The target is a muconolactone isomerase domain-containing protein.

Target sequence: MQFLFAMRVKHDATPVTNEQRAMEVAYVKGKYAADTIRQVWTRADLPGACLLIEAADESAARATVEALPLMQAGKLEIQMFVPLLPYRGFGVAGQ

Starting antibody Fv: VH: QVQLQESGPGLVKPSQTLSLTCSFSGFSLANDAISPGWIRQPSGKGLEWLAYILALDLKFYNPSLKSRLTISKDTSKNQVSLKITSVTAADTAVYFCARAIRLIMDYWGQGTLVTVSS VL: DIQMTQSTSSLSASVGDRVTITCRASQRIGNNLAWYQQKPGKAVKLLIYYASKLQSGVPSRFSGSGSGTDYTLTISSLQQEDFATYFCQQTVDFHTTFGQGTKLEIK

The predicted pose of the binder on its target:
């Protein structure tokens, strides 16, 4: 099952250090290689990111996002969370 | 119920390696949002954070001790371990393991005393 | 590193008193502050997180306030079981640090 997260940088967040950024990149690369993080985008409307998460349920999806090094360092917050279903229009032909 | 239990050698001679293990029950270390870690407290003194271990084996160490510390996690045993090399009397302390989420330690072990003495 | 200072190392009070324990950060930390209770022979207990949020199972007589660099833990009506050492922690930095502790003793 897939889950869409919109994340934003917290108003009072201190600047992200090079060490923190490197840890975030390593985590995201590892989860991408494992097909848990399916996509990441930098937001154009405000400082933040969007993530597409592959997980068995909401709890697992939230745990994946919570484990982000920048989440653990208190730099990000979840603004929006949307569980997704496949678009049915692609599925059943003539059935 | 969440429980944490430290296990350590009690007494270690100077220059040796101090090894600690923490066993967890009531939750799983396979949860990527949980970051187990170690804190120590010398007698009559404050708390000193030592290390955390995060998902994908990502590790943070206290900078003043980094060259001597190794943290590891075994999710199949639900355990976390700490090694401190080249110990001196300054490493005598009560050692705690803790469960952290966003660096906030919501559950701690009872602590285990380690004495460094000849 | 961010230094956390608890200027009072020991405080005497009586059951029923209102007690305030203070903590100061060497730089602005926002709401990234936690309070802990330590009693001899017992596991350390989380009381307050994000400066003012009460941990589940902690009595409502405990409260936290503050922002920026100055923070307080308040016990509105001291109970016998509240005699302990209290310390603060900044959670802004991966290299987390603790205050030195304030020991609350029976008068």
């Amino acid at each position: 099952m897939q889950f869409l997260f919109a994340m934003r940088v917290k108003h009072d967040a201190t600047p992200v250090t090079n060490e923190q950024r490197a840890m975030e990149v390593a985590y995201v690369k590892g989860k991408y290689a494992a097909d848990t993080i399916r996509q990441v985008w930098t937001r154009a409307d405000l400082p933040g990111a969007c993530l597409l998460i592959e997980a068995a349920d909401e709890s697992a999806a939230r745990a994946t996002v919570e484990a982000l090094p920048l989440m653990q360092a208190g730099k990000l917050e979840i603004q929006m969370f949307v569980p997704l279903l496949p678009y049915r229009g692609f599925g059943v032909a003539g059935q | 119920q969440v429980q944490l239990q430290e296990s350590g050698p009690g007494l270690v001679k100077p220059s040796q390696t101090l090894s600690l293990t923490c066993s967890f029950s009531g939750f799983s270390l396979a949860n990527d949002a949980i970051s187990p870690g170690w804190i120590r407290q010398p007698s009559g003194k404050g708390l000193e954070w030592l290390a955390y271990i995060l998902a994908l084996d990502l590790k943070f160490y206290n900078p003043s001790l980094k060259s001597r510390l190794t943290i590891s996690k075994d999710t199949s045993k639900n355990q976390v371990s700490l090694k401190i090399t080249s110990v001196t009397a300054a490493d005598t302390a009560v050692y705690f393991c803790a469960r952290a989420i966003r660096l906030i330690m919501d559950y701690w072990g009872q602590g285990t005393l380690v004495t460094v003495s000849s | 590193d961010i230094q956390m200072t608890q200027s009072t190392s020991s405080l005497s009070a009586s059951v029923g008193d209102r007690v305030t324990i203070t903590c100061r950060a060497s730089q602005r930390i926002g709401n990234n502050l936690a309070w802990y209770q330590q009693k001899p022979g017992k596991a350390v207990k989380l009381l307050i997180y994000y400066a003012s949020k009460l941990q589940s199972g902690v009595p409502s007589r405990f409260s936290g306030s503050g922002s920026g660099t100055d923070y307080t833990l308040t016990i509105s009506s001291l109970q016998q079981e509240d005699f302990a050492t209290y310390f603060c922690q900044q959670t802004v930095d991966f290299h987390t640090t603790f205050g030195q502790g304030t020991k609350l003793e029976i008068k």

All structures and binding outcomes described here are computed predictions, and none is an experimental measurement.

The first mutant has leucine in place of heavy Asp32 and tyrosine in place of heavy Ala33, both in CDR-H1 (each chain is numbered sequentially). Asp32 forms a salt bridge with target Lys31, while Ala33 lies against target Glu66 and makes a backbone hydrogen bond to target Gln72. The predicted effect is negative, so the starting antibody remains the working design. The mutant cannot be placed reliably on the target. Loss of the charge pair, crowding by the tyrosine, or both may be responsible.

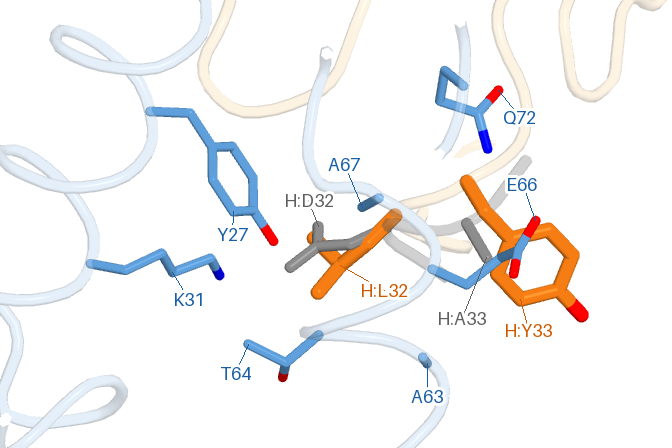
Leucine in place of heavy Asp32 and tyrosine in place of heavy Ala33, with old side chains gray, new ones orange, and target residues, including Lys31, Glu66 and Gln72, blue. The close-ups each come from a single predicted structure, whose polar contacts are dashed; the text goes by what most predictions agree on, which may be fewer bonds.

Glutamine in place of light Phe94 removes a CDR-L3 ring that rests on target Gln20, Pro69 and Ala73. Computed binding goes down. No dependable model of the complex emerges, but a polar amide is probably a poor partner for the nonpolar proline and alanine.

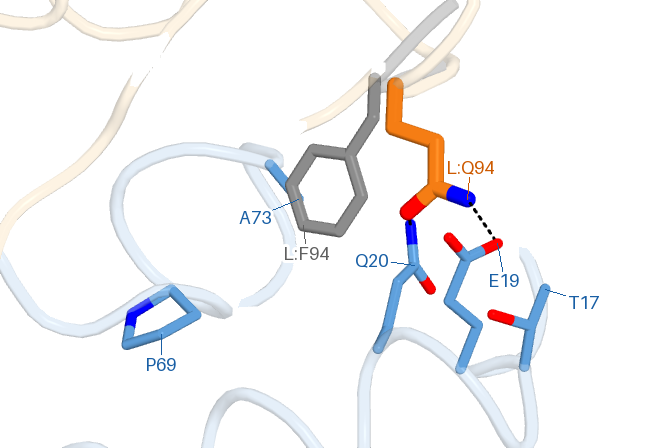
Glutamine in place of light Phe94, near target Gln20, Pro69 and Ala73.

Serine in place of heavy Asp32 is combined with histidine in place of heavy Leu58. The aspartate pairs with target Lys31, and the leucine, in CDR-H2, contacts target Met23 and Tyr27. The combination is expected to reduce affinity greatly. Its geometry is uncertain, and the cost of losing a salt bridge cannot be separated from that of making a hydrophobic contact more polar.

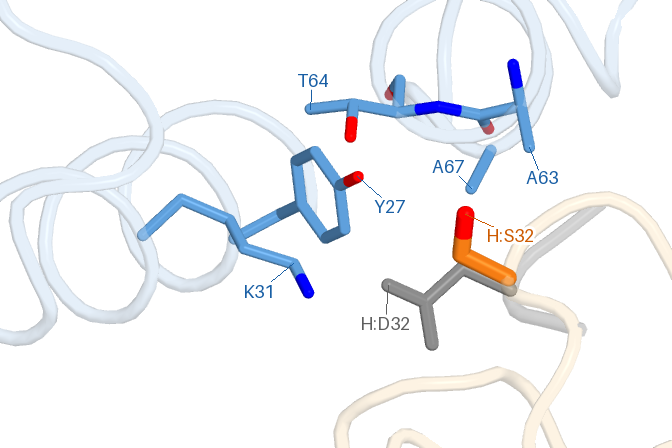
Serine in place of heavy Asp32, overlaid on the working design's pose near target Tyr27 and Lys31.

Isoleucine in place of light Phe94 keeps a hydrophobic side chain where the ring meets target Gln20, Pro69 and Ala73. The predicted effect is negative. Although the new contacts are unresolved, this suggests that hydrophobicity alone is insufficient and that the ring's size or flat shape matters.

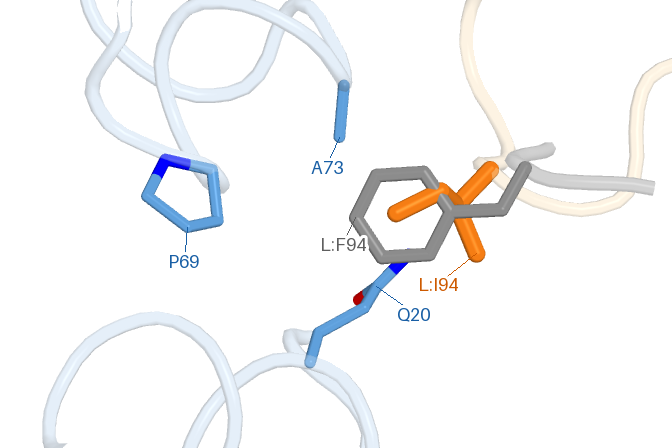
Isoleucine in place of light Phe94, beside target Gln20, Pro69 and Ala73.

Threonine in place of light Phe94 offers the same three target residues a small, partly polar side chain. This mutation is expected to reduce affinity. The binding mode is unclear, but threonine is probably too short to cover the surface that phenylalanine spans.

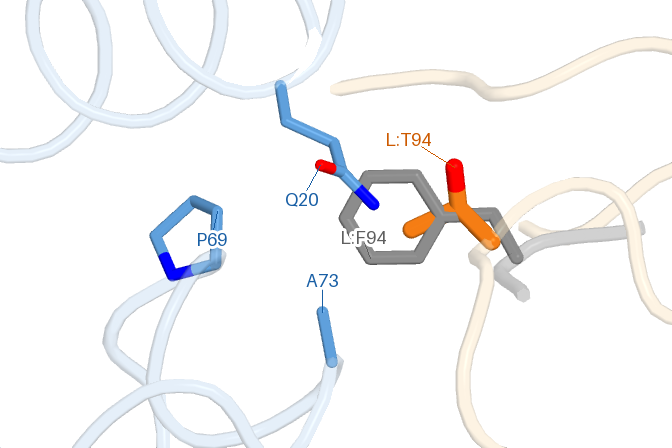
Threonine in place of light Phe94, with target Gln20, Pro69 and Ala73.

Tryptophan in place of light Val92 enlarges a CDR-L3 residue that sits against target Thr14. Computed binding falls, and the model gives no trustworthy placement. The bulky indole may not fit beside this target loop.

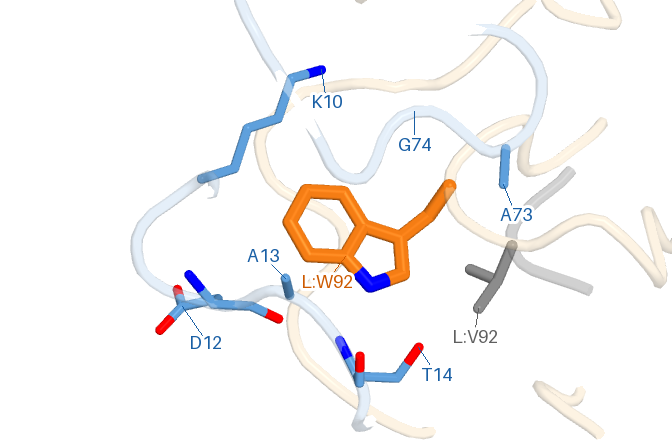
Tryptophan in place of light Val92, near target Asp12, Thr14 and Gly74.

Aspartate in place of light Gly30 adds a charge in CDR-L1, where the glycine only grazes target Asp12. The predicted effect is negative. Without a reliable structure, repulsion between the two carboxylates and loss of glycine's backbone freedom both remain plausible causes.

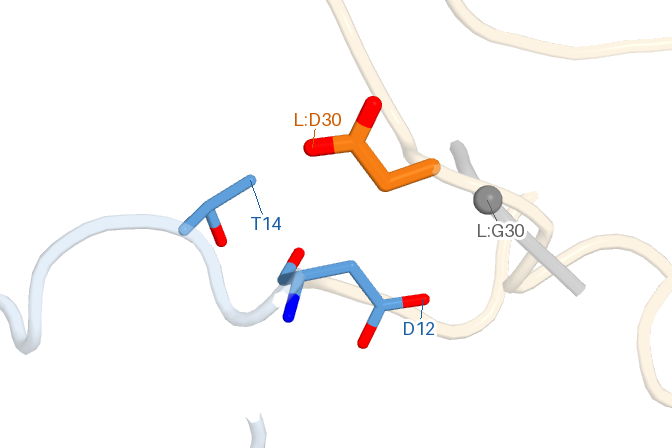
Aspartate in place of light Gly30, near target Asp12 and Thr14.

Asparagine in place of heavy Asp32 neutralizes the partner of target Lys31 while nearly preserving its shape. Computed binding goes down sharply. The mutant's contacts cannot be assigned, but so conservative a single mutation points to the negative charge as the important property here.

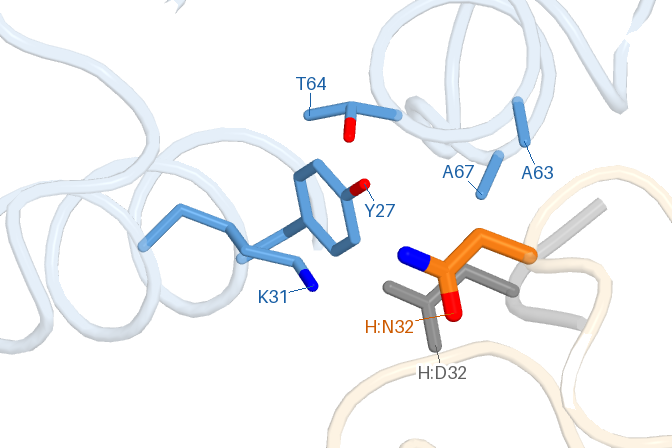
Asparagine in place of heavy Asp32, with target Tyr27, Lys31 and Ala67.

Another mutant carries tryptophan in place of heavy Arg102 and threonine in place of light Asn31. Arg102, in CDR-H3, lies along target Glu66, forms a salt bridge with it and makes a backbone hydrogen bond to target Gln72. Asn31, in CDR-L1, has marginal contact with target Lys10. The predicted effect is strongly negative, with no well-defined complex. The arginine has more interactions to lose and is the likelier cause, although the mutations are not separated.

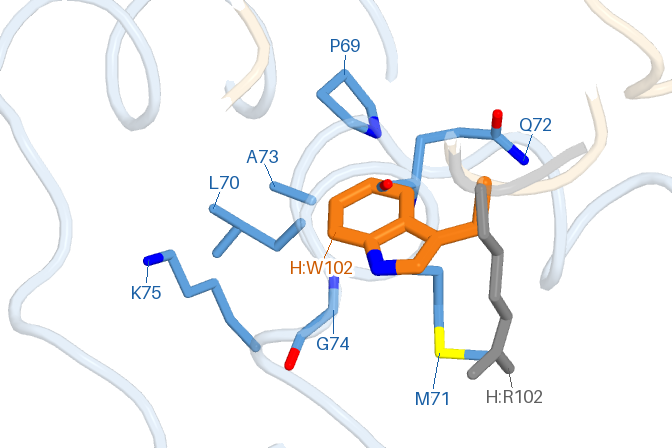
Tryptophan in place of heavy Arg102, overlaid on the working design's pose near target Met71, Gln72 and Ala73.

Glutamine in place of light Asn32 lengthens a CDR-L1 side chain that makes no consistent contact with the target. The mutation is expected to enhance affinity, and this mutant becomes the working design. Gln32 hydrogen-bonds to the backbone of target Ala73, probably because the extra methylene brings its amide within reach. Light Val92 also gains a backbone hydrogen bond to target Gln20. The improvement comes even though like charges now approach each other, with heavy Arg102 near target Lys10 and light Asp93 near target Glu19.

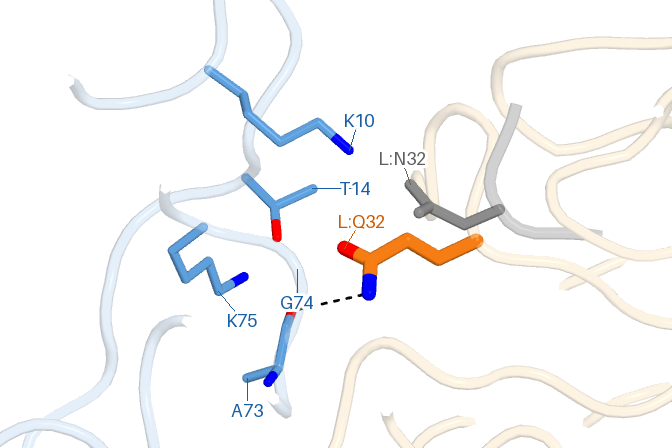
Glutamine in place of light Asn32, near target Ala73, Gly74 and Lys75.

Aspartate in place of heavy Leu58 puts a carboxylate where the leucine meets target Met23 and Tyr27. Computed binding goes down relative to the new working design. The arrangement of the complex is uncertain, but this hydrophobic helix face would probably offer little compensation for stripping water from a charge.

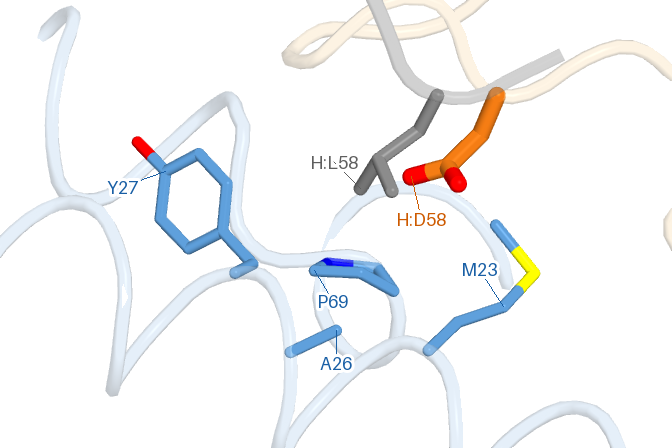
Aspartate in place of heavy Leu58, beside target Met23, Ala26 and Tyr27.

Isoleucine in place of heavy Arg102 is tested alone. In the working design, the arginine pairs with target Glu66, contacts target Met71 and Gln72, keeps its backbone hydrogen bond to the latter, and lies near target Lys10. The mutation is expected to reduce affinity severely, and its contacts cannot be modelled with confidence. The arginine's salt bridge and reach appear to outweigh any repulsion from the lysine, which also fits the tryptophan result at this position.

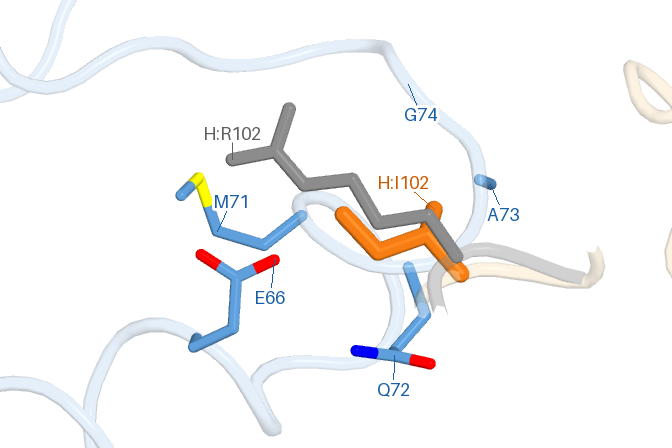
Isoleucine in place of heavy Arg102, overlaid on the working design's pose near target Glu66, Met71 and Gln72.

Phenylalanine in place of heavy Leu54 is paired with aspartate in place of light Val92. Leu54, in CDR-H2, has no persistent target contact in the working design, and Val92 makes its backbone hydrogen bond to target Gln20. The predicted effect is positive, and both mutations are carried forward. Asp92 keeps that bond, contacts and hydrogen-bonds to target Thr14, and forms a salt bridge with target Lys75. Heavy Phe54 makes no lasting contact, while light Phe94 now also reaches target Met23. The new polar interactions suggest a benefit from the aspartate, but neither mutation is tested alone.

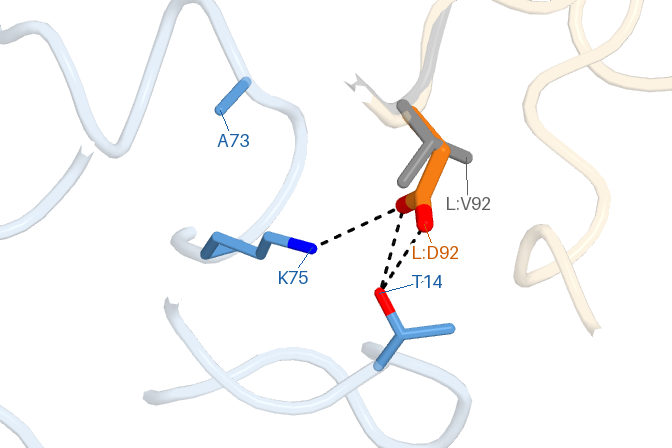
Aspartate in place of light Val92, with target Thr14, Ala73 and Lys75.

Valine in place of heavy Ile34 accompanies lysine in place of heavy Ile101. Ile34, in CDR-H1, has no stable target contact, and Ile101, in CDR-H3, only brushes target Glu66 and Gln72. Computed binding is essentially unchanged, and neither mutation is kept. Val34 remains unengaged, and Lys101 lies against target Glu66 without forming a salt bridge. Heavy Phe54 gains contact with target Met23, as does light His95 with target Glu19. The contacts do not explain why no benefit follows.

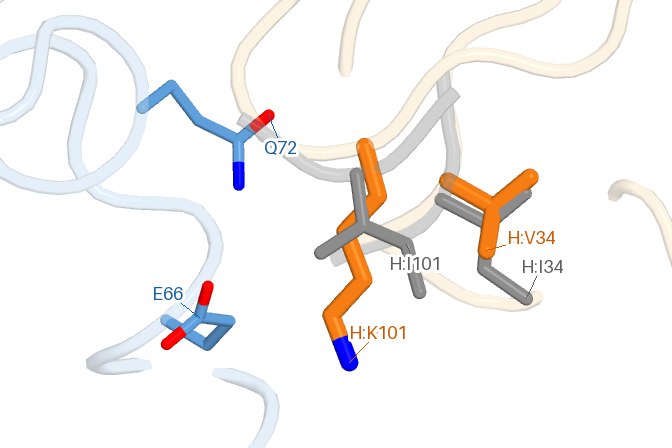
Valine in place of heavy Ile34 and lysine in place of heavy Ile101, with target Glu66 and Gln72.

Valine in place of heavy Phe60 shrinks a CDR-H2 side chain that touches target Glu19 and Met23. Computed binding goes up, and the mutation joins the working design. Val60 retains only the methionine contact, but heavy Phe54 now settles against target Met23 and Gln72, and heavy Ser35 hydrogen-bonds to that glutamine, as it does in the starting antibody. The smaller residue may let its neighbours sit more closely on the target.

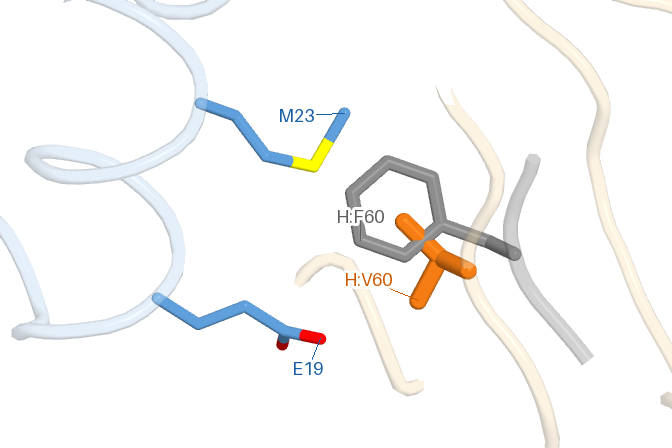
Valine in place of heavy Phe60, near target Glu19 and Met23.

Leucine in place of light Phe94 replaces a ring that now spans target Glu19, Gln20, Met23, Pro69 and Ala73. The predicted effect is negative. Leucine reaches only Glu19 and Gln20, and the hydrogen bond from heavy Ser35 to target Gln72 disappears. Light Asp93 is no longer close to target Glu19, but that relief apparently cannot offset the lost packing.

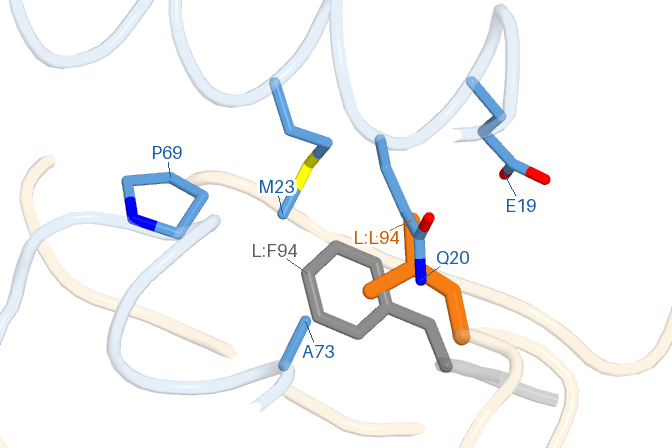
Leucine in place of light Phe94, among target Glu19, Gln20, Met23, Pro69 and Ala73.

Aspartate in place of heavy Ile101 is combined with isoleucine in place of light Phe94. Ile101 lightly touches target Glu66 and Gln72, and Phe94 makes the broad contact just described. The pair is expected to reduce affinity greatly. Asp101 only skims target Gln72, while Ile94 keeps target Glu19, Gln20 and Met23 but misses Pro69 and Ala73. Heavy Ser35 loses its bond to target Gln72, heavy Leu58 loses target Met23, and light Asp93 again parts from target Glu19. The earlier isoleucine mutant suggests that removing the ring contributes, and an acid near target Glu66 may add to the cost.

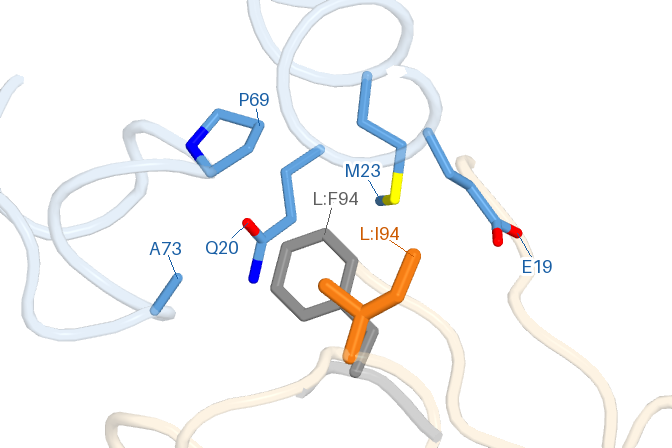
Isoleucine in place of light Phe94, among target Glu19, Gln20, Met23, Pro69 and Ala73.

The best design overall has phenylalanine in place of heavy Leu54, valine in place of heavy Phe60, glutamine in place of light Asn32 and aspartate in place of light Val92. Its predicted binding is far better than that of the starting antibody, and its interface is modelled with confidence.

Final sequence: VH: QVQLQESGPGLVKPSQTLSLTCSFSGFSLANDAISPGWIRQPSGKGLEWLAYIFALDLKVYNPSLKSRLTISKDTSKNQVSLKITSVTAADTAVYFCARAIRLIMDYWGQGTLVTVSS VL: DIQMTQSTSSLSASVGDRVTITCRASQRIGNQLAWYQQKPGKAVKLLIYYASKLQSGVPSRFSGSGSGTDYTLTISSLQQEDFATYFCQQTDDFHTTFGQGTKLEIK

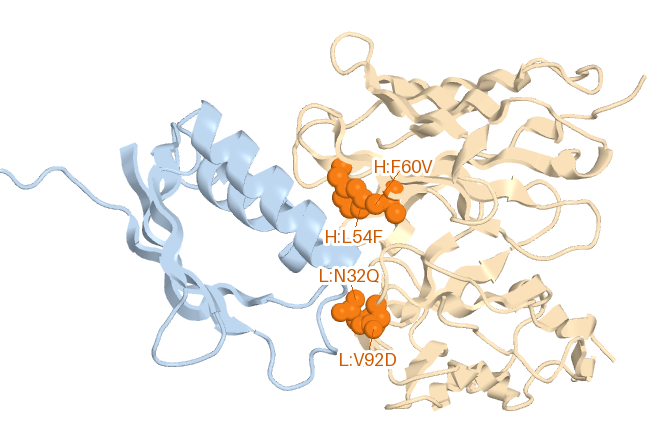
The whole final complex, with the target pale blue, the antibody pale orange and side chains that differ from the start as orange spheres.

Against this target, the predictions favor hydrophobic packing supported by well-matched charges. The preferred charges are aspartate at heavy 32 for target Lys31, arginine at heavy 102 for target Glu66 and, on the evidence of a double mutant, aspartate at light 92 for target Lys75 and Thr14. Glutamine at light 32 reaches the backbone of target Ala73, while heavy Ala33, Ser35 and Arg102 hydrogen-bond to target Gln72.

The target helix bearing Met23 and Tyr27 is covered by nonpolar residues at heavy 54, 55, 56, 58 and 60, with valine preferred to phenylalanine at heavy 60. At light 94, the predictions favor phenylalanine, which spans from that helix to target Pro69 and Ala73, over every polar or aliphatic replacement tried. They argue against neutralizing heavy 32 or 102, placing an acid at heavy 58 or light 30, and putting a residue as bulky as tryptophan at light 92.